# Designing a minibinder against Bacillota uracil-DNA glycosylase

This site on Bacillota uracil-DNA glycosylase mixes oily and polar chemistry at close quarters. A short helix presents leucines and aromatic rings among glutamines and a lysine, while the adjoining loop carries both acidic and nonpolar side chains. A binder has to cover the nonpolar surface without leaving polar groups cut off from water and unpaired.

The target sequence, possibly one domain of the protein: MSRCLKCGLFSTLNSECFWFKKKFSRQDLAASGECPYFTEILYEDGVPLTPYQHFLLKKQDLESKKMQGPV

The starting binder, 81 residues long: GPSPAEIARMSVAELRRLFDSTFRRTERVIDRLPGGDRAEFRRQLEEFRARAERSPRALRRAAQLVRVFHGEVIKTLRAQQ

In silico complex, binder last:
Amino acid sequence: MSRCLKCGLFSTLNSECFWFKKKFSRQDLAASGECPYFTEILYEDGVPLTPYQHFLLKKQDLESKKMQGPV
Amino acid sequence: GPSPAEIARMSVAELRRLFDSTFRRTERVIDRLPGGDRAEFRRQLEEFRARAERSPRALRRAAQLVRVFHGEVIKTLRAQQ
């Protein structure tokens, strides 16, 4: 089973990955392998964060890494 | 702005001030956008405000989210100029 179905960046309602801004068919999902951007679903008060909220947090992580340049 | 690690260590009072200041700054940027984008971003911003009222844990997450969101709204505004 594709990891996209368990990924916080993926909307099962729209079959859309919010990282790649792309809809995935059932066939695409069945053929997919490991994704380097896989993100565990985060929960807050028993409710999962939305795919858009996961996208924002992932952008924050990447921008933090860009700020780790030389002093 | 504060790092994710700094946000993780903030008190509830510090988080409230950070969230409120970032919220107001983001509101001003959204007001400069054309109507379609403006309405969508306002809905997201109000969702973050509602989240910030639910619990101290939700406030911390909302502060993290609204900071990144502010950056995304700024990028959107710049792309239109």
């Amino acid at each position: 089973m594709s990891r996209c179905l368990k990924c916080g960046l993926f909307s099962t309602l729209n079959s859309e990955c919010f990282w790649f801004k792309k809809k995935f068919s059932r066939q695409d999902l069945a053929a997919s392998g490991e994704c380097p951007y896989f993100t565990e679903i985060l929960y807050e008060d028993g409710v999962p964060l939305t795919p858009y909220q996961h996208f924002l947090l992932k952008k924050q992580d990447l921008e933090s890494k860009k700020m780790q340049g030389p002093v | 702005g504060p790092s994710p690690a700094e946000i993780a260590r903030m008190s509830v009072a510090e988080l409230r001030r950070l969230f409120d200041s970032t919220f107001r700054r983001t509101e001003r940027v959204i007001d400069r956008l054309p109507g379609g984008d403006r309405a969508e971003f306002r809905r997201q911003l109000e969702e973050f405000r509602a989240r910030a009222e639910r619990s101290p844990r939700a406030l911390r997450r909302a502060a993290q989210l609204v900071r990144v969101f502010h950056g995304e709204v700024i990028k959107t505004l710049r792309a239109q100029q």

All structures and binding changes here are computed predictions, not laboratory measurements. Each mutant is built on and compared with the reference, the best design up to that point. Target residues are labelled as such, and all others belong to the binder.

## The acidic loop and the neighbouring leucines

Swapped into the starting design, A58->V makes little difference to predicted binding. On helix 4, alanine only grazes target E44 and D45. Valine rests against target E44, and R57 gains a salt bridge to target D45, but these additions bring no clear benefit and the reference stands.

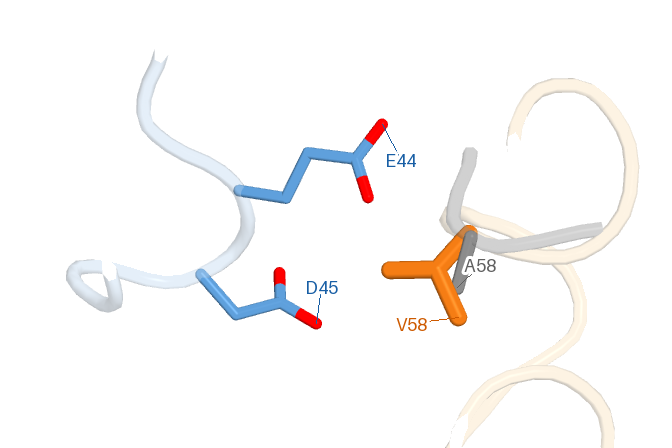
A58->V beside target E44 and D45, with the old side chain gray, the new one orange and target residues blue. Throughout, dashed lines are the polar contacts of just the one model drawn; the text follows the consensus of the predictions, so the two can differ.

Our model estimates that R57->E with L65->Q greatly diminishes binding, and the pair is dropped. In the reference, R57 hardly reaches target Y43 and E44, while L65, also on helix 4, lies against target Q53, L56 and L57. The mutant cannot be placed reliably. A polar amide facing leucines or a new negative charge near the acidic loop could be responsible.

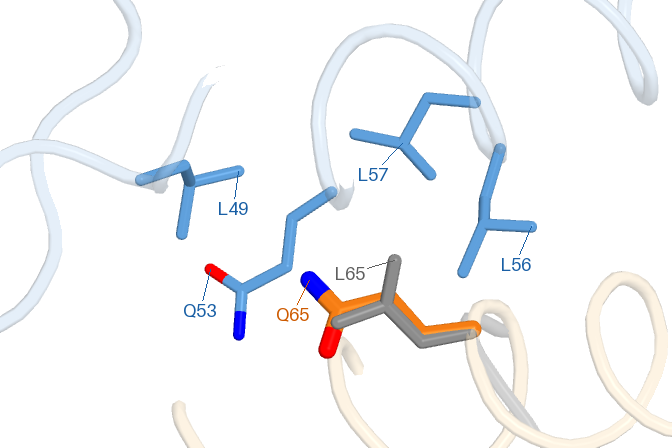
L65->Q, laid onto the earlier design's pose, with target L49, Q53, L56 and L57.

Predicted affinity following F48->I turns out much higher, and this mutant becomes the reference. The helix 3 phenylalanine presses on target L56, whereas isoleucine only brushes target Q53 and L56. Meanwhile, R51 gains packing with target L49 and R54 with target V47, and E47 loses its hydrogen bond to target Q53. Removing the bulky ring may let helix 3 settle against the target loop.

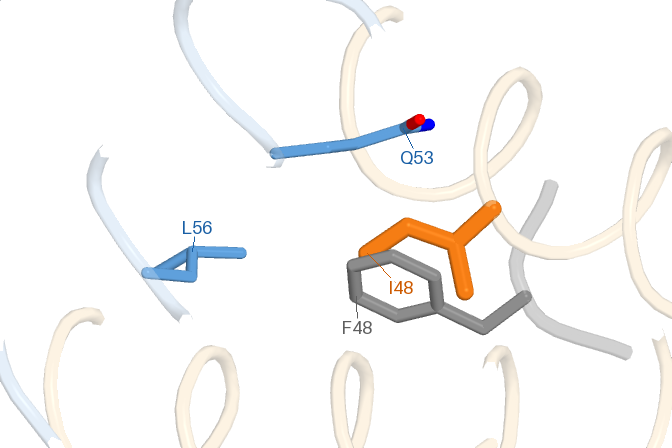
F48->I with target Q53 and L56.

L65->F appears inconsequential for modelled binding, so leucine stays. The ring keeps the contacts with target Q53, L56 and L57 and adds target L49, but losses elsewhere include the salt bridge from R51 to target E44. There seems to be room for a larger hydrophobic group here, though no reward for it.

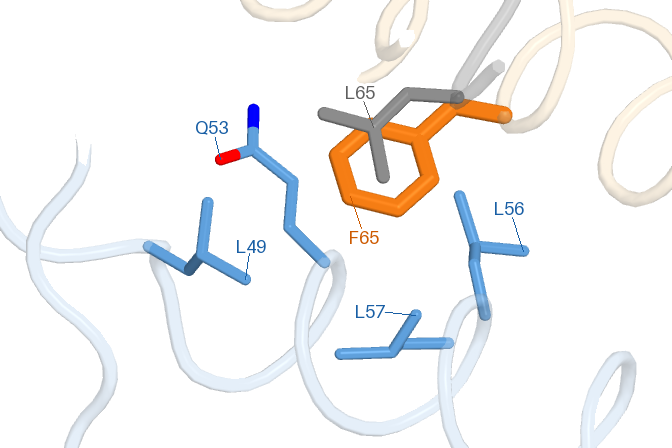
L65->F with target L49, Q53, L56 and L57.

Introduced together, E6->D and V68->A leave predicted binding about level, and neither is kept. Position 6, on helix 1, has no lasting target contact with either acid. On helix 4, alanine still meets target L56 and Q60 as valine does, and E72 gains contact with target L56, perhaps making up for the smaller side chain.

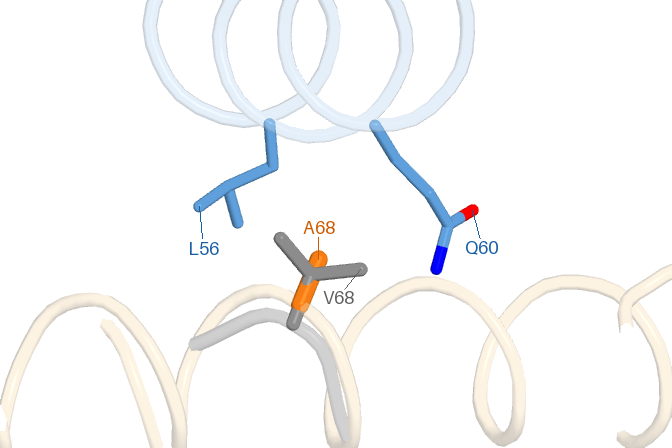
V68->A with target L56 and Q60.

Our model estimates that I48->T with R54->L hardly changes binding, and the reference holds. Threonine, like isoleucine, makes only glancing contact. Further along helix 3, leucine preserves arginine's packing against target V47 and adds target D45, suggesting that a positive charge is dispensable there. R51 loses its salt bridge to target E44 and its hydrogen bond to target Q53 at no evident net cost.

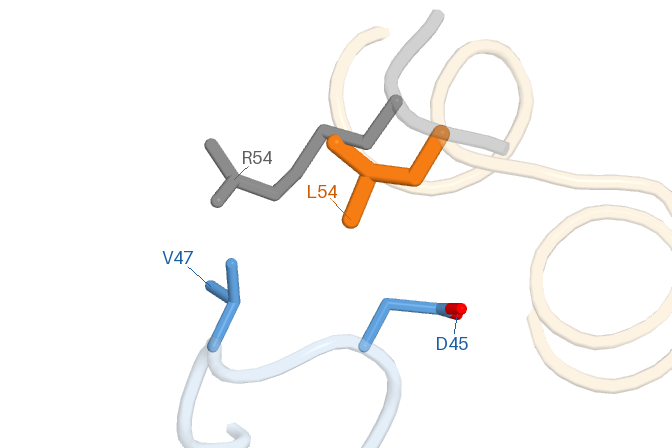
R54->L with target D45 and V47.

## Along the target helix

Computed affinity following V68->L and F69->H is higher, and both substitutions enter the reference. Leucine keeps valine's contacts with target L56 and Q60. Next door on helix 4, phenylalanine lies against target Y52 and L56; histidine gives up the leucine contact but both packs against the tyrosine and hydrogen-bonds to it. A polar ring plausibly suits tyrosine's mixed character, although this mutant cannot separate the two substitutions.

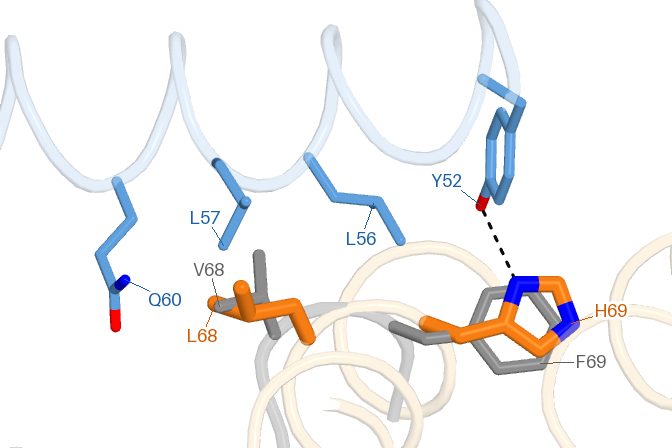
V68->L and F69->H with target Y52, L56, L57 and Q60.

L65->Y with L68->R appears severely detrimental to predicted binding and is set aside. The two binder leucines together cover target Q53, L56, L57 and Q60, and their replacement yields no dependable bound arrangement. Burying a hydroxyl or a charge against the target's leucines may be costly, as may the combined bulk.

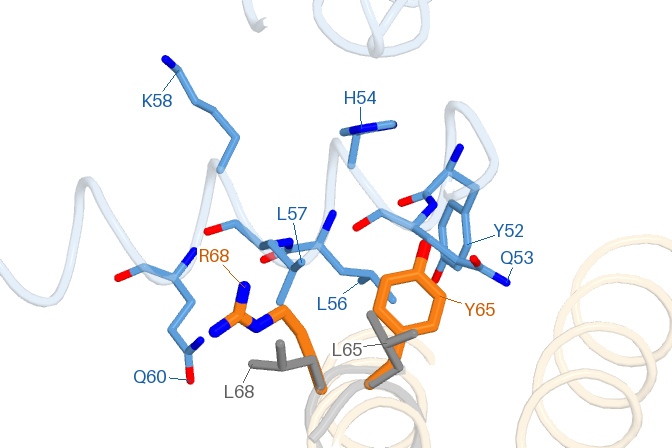
L65->Y and L68->R, overlaid on the earlier design's pose, with target residues including Q53, L56, L57 and Q60.

Swapped into the reference, V29->L and Q44->N do not appreciably alter expected binding and are not retained. Position 29, on helix 2, makes no steady target contact before or after. On helix 3, asparagine meets target Y52 as glutamine does, so the shorter amide seems sufficient.

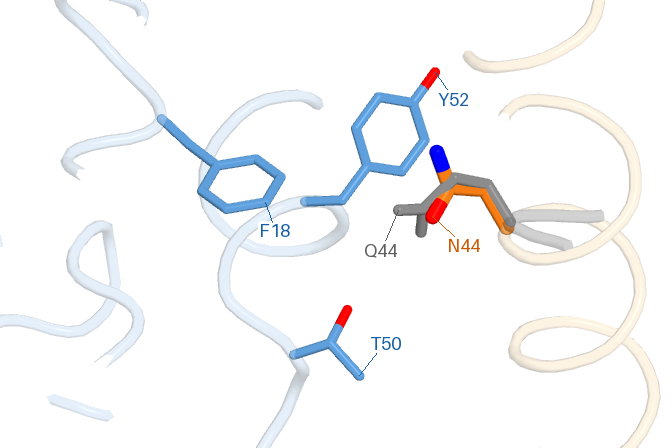
Q44->N with target F18, T50 and Y52.

## The target loop and the rim

Our model estimates that R51->M leaves binding much the same, so arginine remains. From helix 3, arginine hydrogen-bonds to target Q53 and the backbone of target V47 and P48, and leans on target L49. Methionine keeps only that last contact, while L68 gains target L57. The hydrogen bonds may do little more than repay the cost of taking arginine out of water.

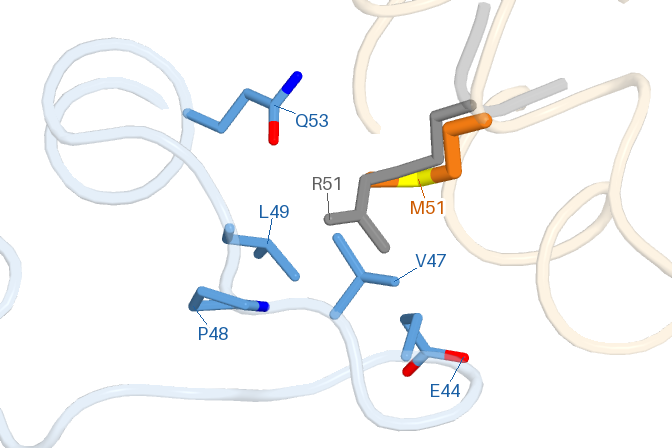
R51->M with target E44, V47, P48, L49 and Q53.

Predicted affinity following S55->N and E72->Y is essentially unchanged, and neither carries forward. In the binder's loop, asparagine preserves serine's hydrogen bond to target D45. On helix 4, tyrosine trades glutamate's salt bridge with target K59 for a hydrogen bond to target K21 and packing across target Y52, F55, L56 and K59. L65 loses contact with target L56, so gains and losses may cancel.

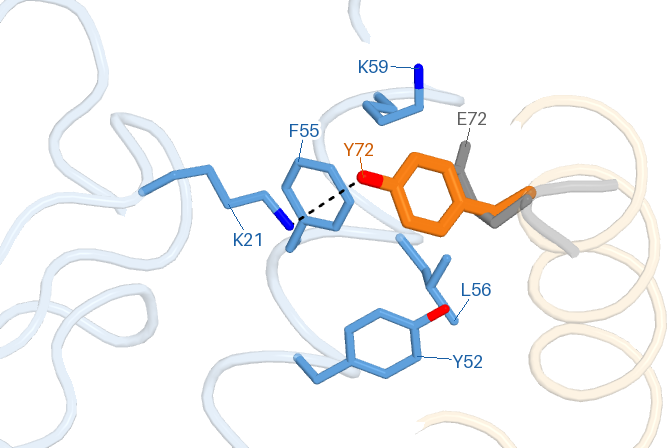
E72->Y with target K21, Y52, F55, L56 and K59.

## The middle of helix 4

E47->D with L65->I appears neutral for modelled binding, leaving the reference in place. Either acid at position 47 on helix 3 only skims target T50 and Q53. Isoleucine holds target Q53 and L57 but lets go of target L56. As with phenylalanine, hydrophobic character seems to matter more at position 65 than exact shape.

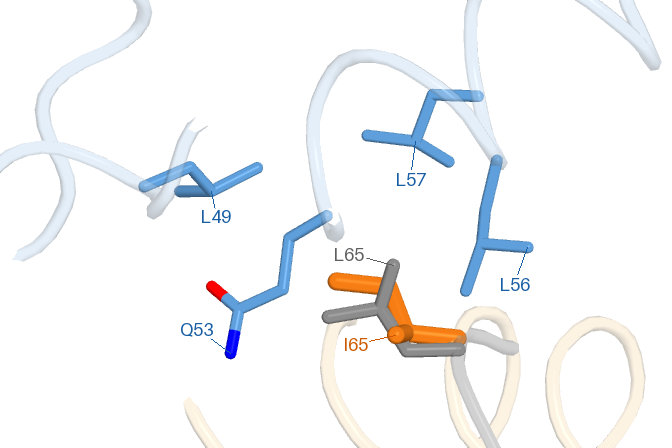
L65->I with target L49, Q53, L56 and L57.

Placed in the reference, R61->P and L65->K sharply impair predicted binding and are discarded. R61 ordinarily forms a salt bridge with target E44 and, like L65, touches target L57. The mutant has no trustworthy placement, so the cause is uncertain. Proline cannot make that bridge and may distort helix 4, while lysine would bring a charge onto the target's leucines.

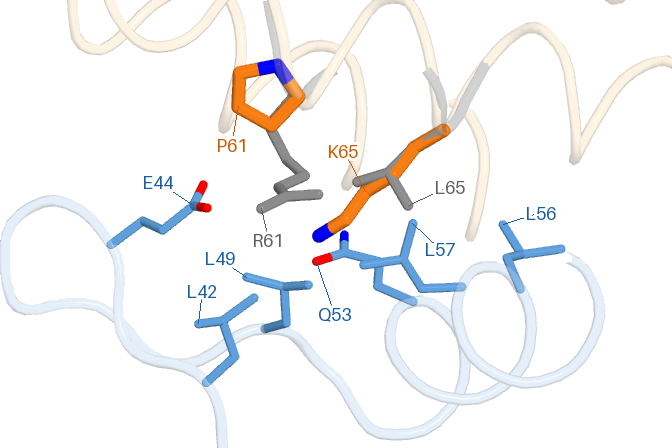
R61->P and L65->K, superimposed on the earlier design's pose, with target residues including E44, Q53, L56 and L57.

## Across helices 3 and 4

Our model estimates that R51->I with L68->I has little effect on binding, and the pair is not adopted. I51 lacks arginine's hydrogen bonds and sits at the edge of contact with target E44, L49 and Q53. I68 retains target L56 and Q60 and adds target L57, which may offset any loss.

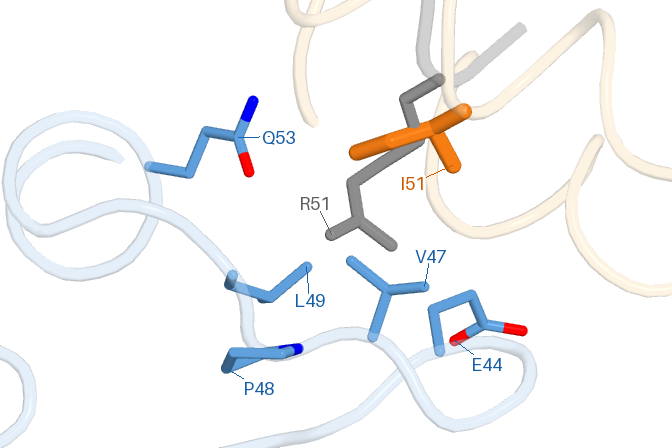
R51->I with target E44, V47, P48, L49 and Q53.

Computed affinity following S55->A and L68->N comes out about equal, so the reference stays. Alanine lacks the hydroxyl that bonds to target D45. Asparagine still touches target L56 and adds hydrogen bonds to that residue's backbone and to target Q60. A neutral polar group thus seems acceptable at position 68 when it finds partners.

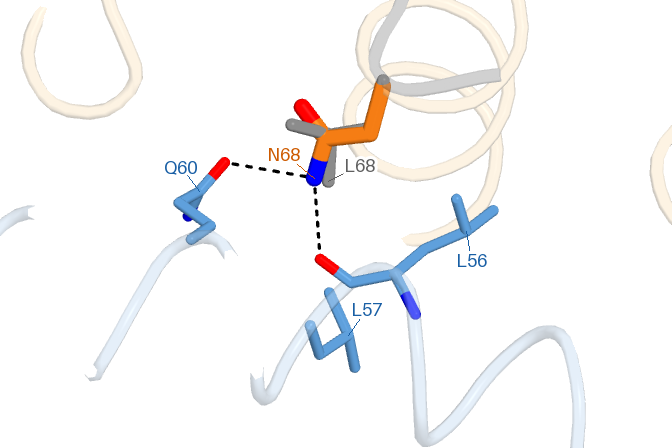
L68->N with target L56, L57 and Q60.

Q44->Y with R51->W appears to matter little for predicted binding, and neither is kept. Tyrosine extends glutamine's contact with target Y52 to target F18. Tryptophan spreads over target E44, V47, P48 and L49 and still hydrogen-bonds to target Q53, but forfeits arginine's backbone bonds. R54 also loses target V47 and R61 loses target L57, so the larger rings may simply redistribute packing.

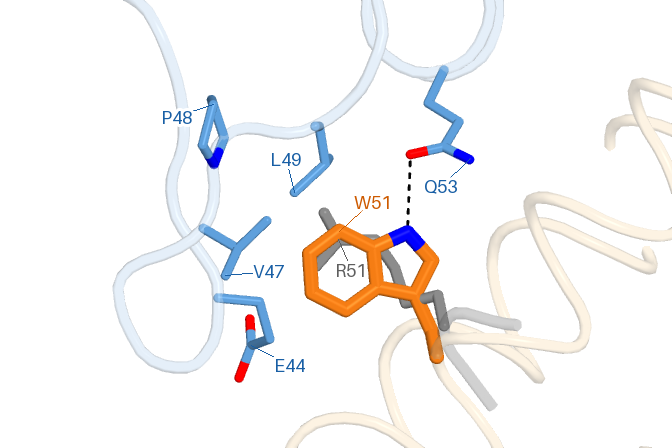
R51->W with target E44, V47, P48, L49 and Q53.

Swapped into the reference, E53->Q does not noticeably shift predicted binding and is not taken up. Neither side chain at this helix 3 position engages the target consistently, which fits the indifference to its charge.

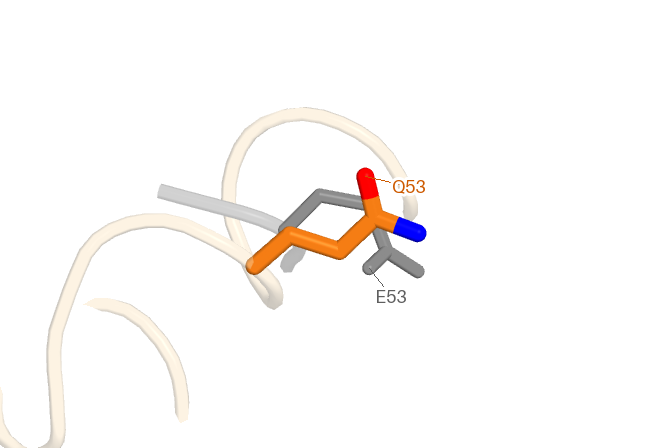
E53->Q, with no target residue close enough to be drawn.

## What the site asks of a binder

The best design of the series carries F48->I, V68->L and F69->H. It is predicted to bind far better than the start, and its interface is modelled with confidence.

Its sequence: GPSPAEIARMSVAELRRLFDSTFRRTERVIDRLPGGDRAEFRRQLEEIRARAERSPRALRRAAQLVRLHHGEVIKTLRAQQ

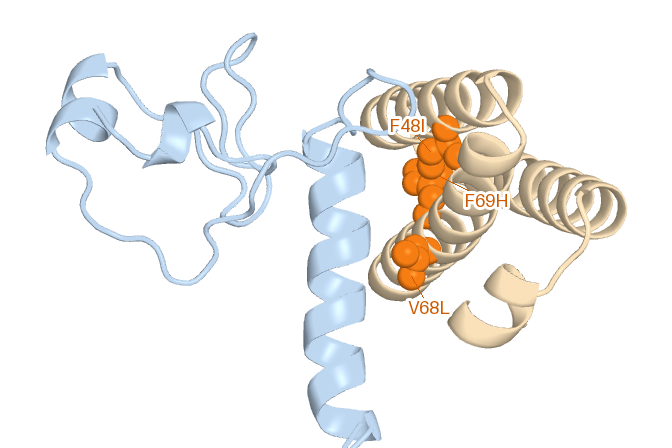
The whole final complex, with the target pale blue, the binder pale orange and side chains that differ from the start as orange spheres.

The predictions favor a helix 4 that covers target L56 and L57, with a hydrophobic residue at position 65, where leucine, isoleucine and phenylalanine all serve. They also favor L68 together with H69, which hydrogen-bonds to target Y52, though position 68 accepts several uncharged side chains. On helix 3, position 48 does best with something smaller than phenylalanine: isoleucine gives a large predicted gain by itself, and a mutant carrying threonine matches it.

Around this center, R61 and E72 pair with target E44 and K59, while positions 51, 54 and 55 line the target loop. Positions 44, 51, 54, 55 and 72 tolerate replacement, and the aromatics tried at 44, 51 and 72 add contacts without improving predicted binding. The combinations to avoid put glutamine, tyrosine or lysine at position 65 alongside R57->E, L68->R or R61->P, respectively. Those partners may share the blame, but the common feature is a polar group facing the target's leucines.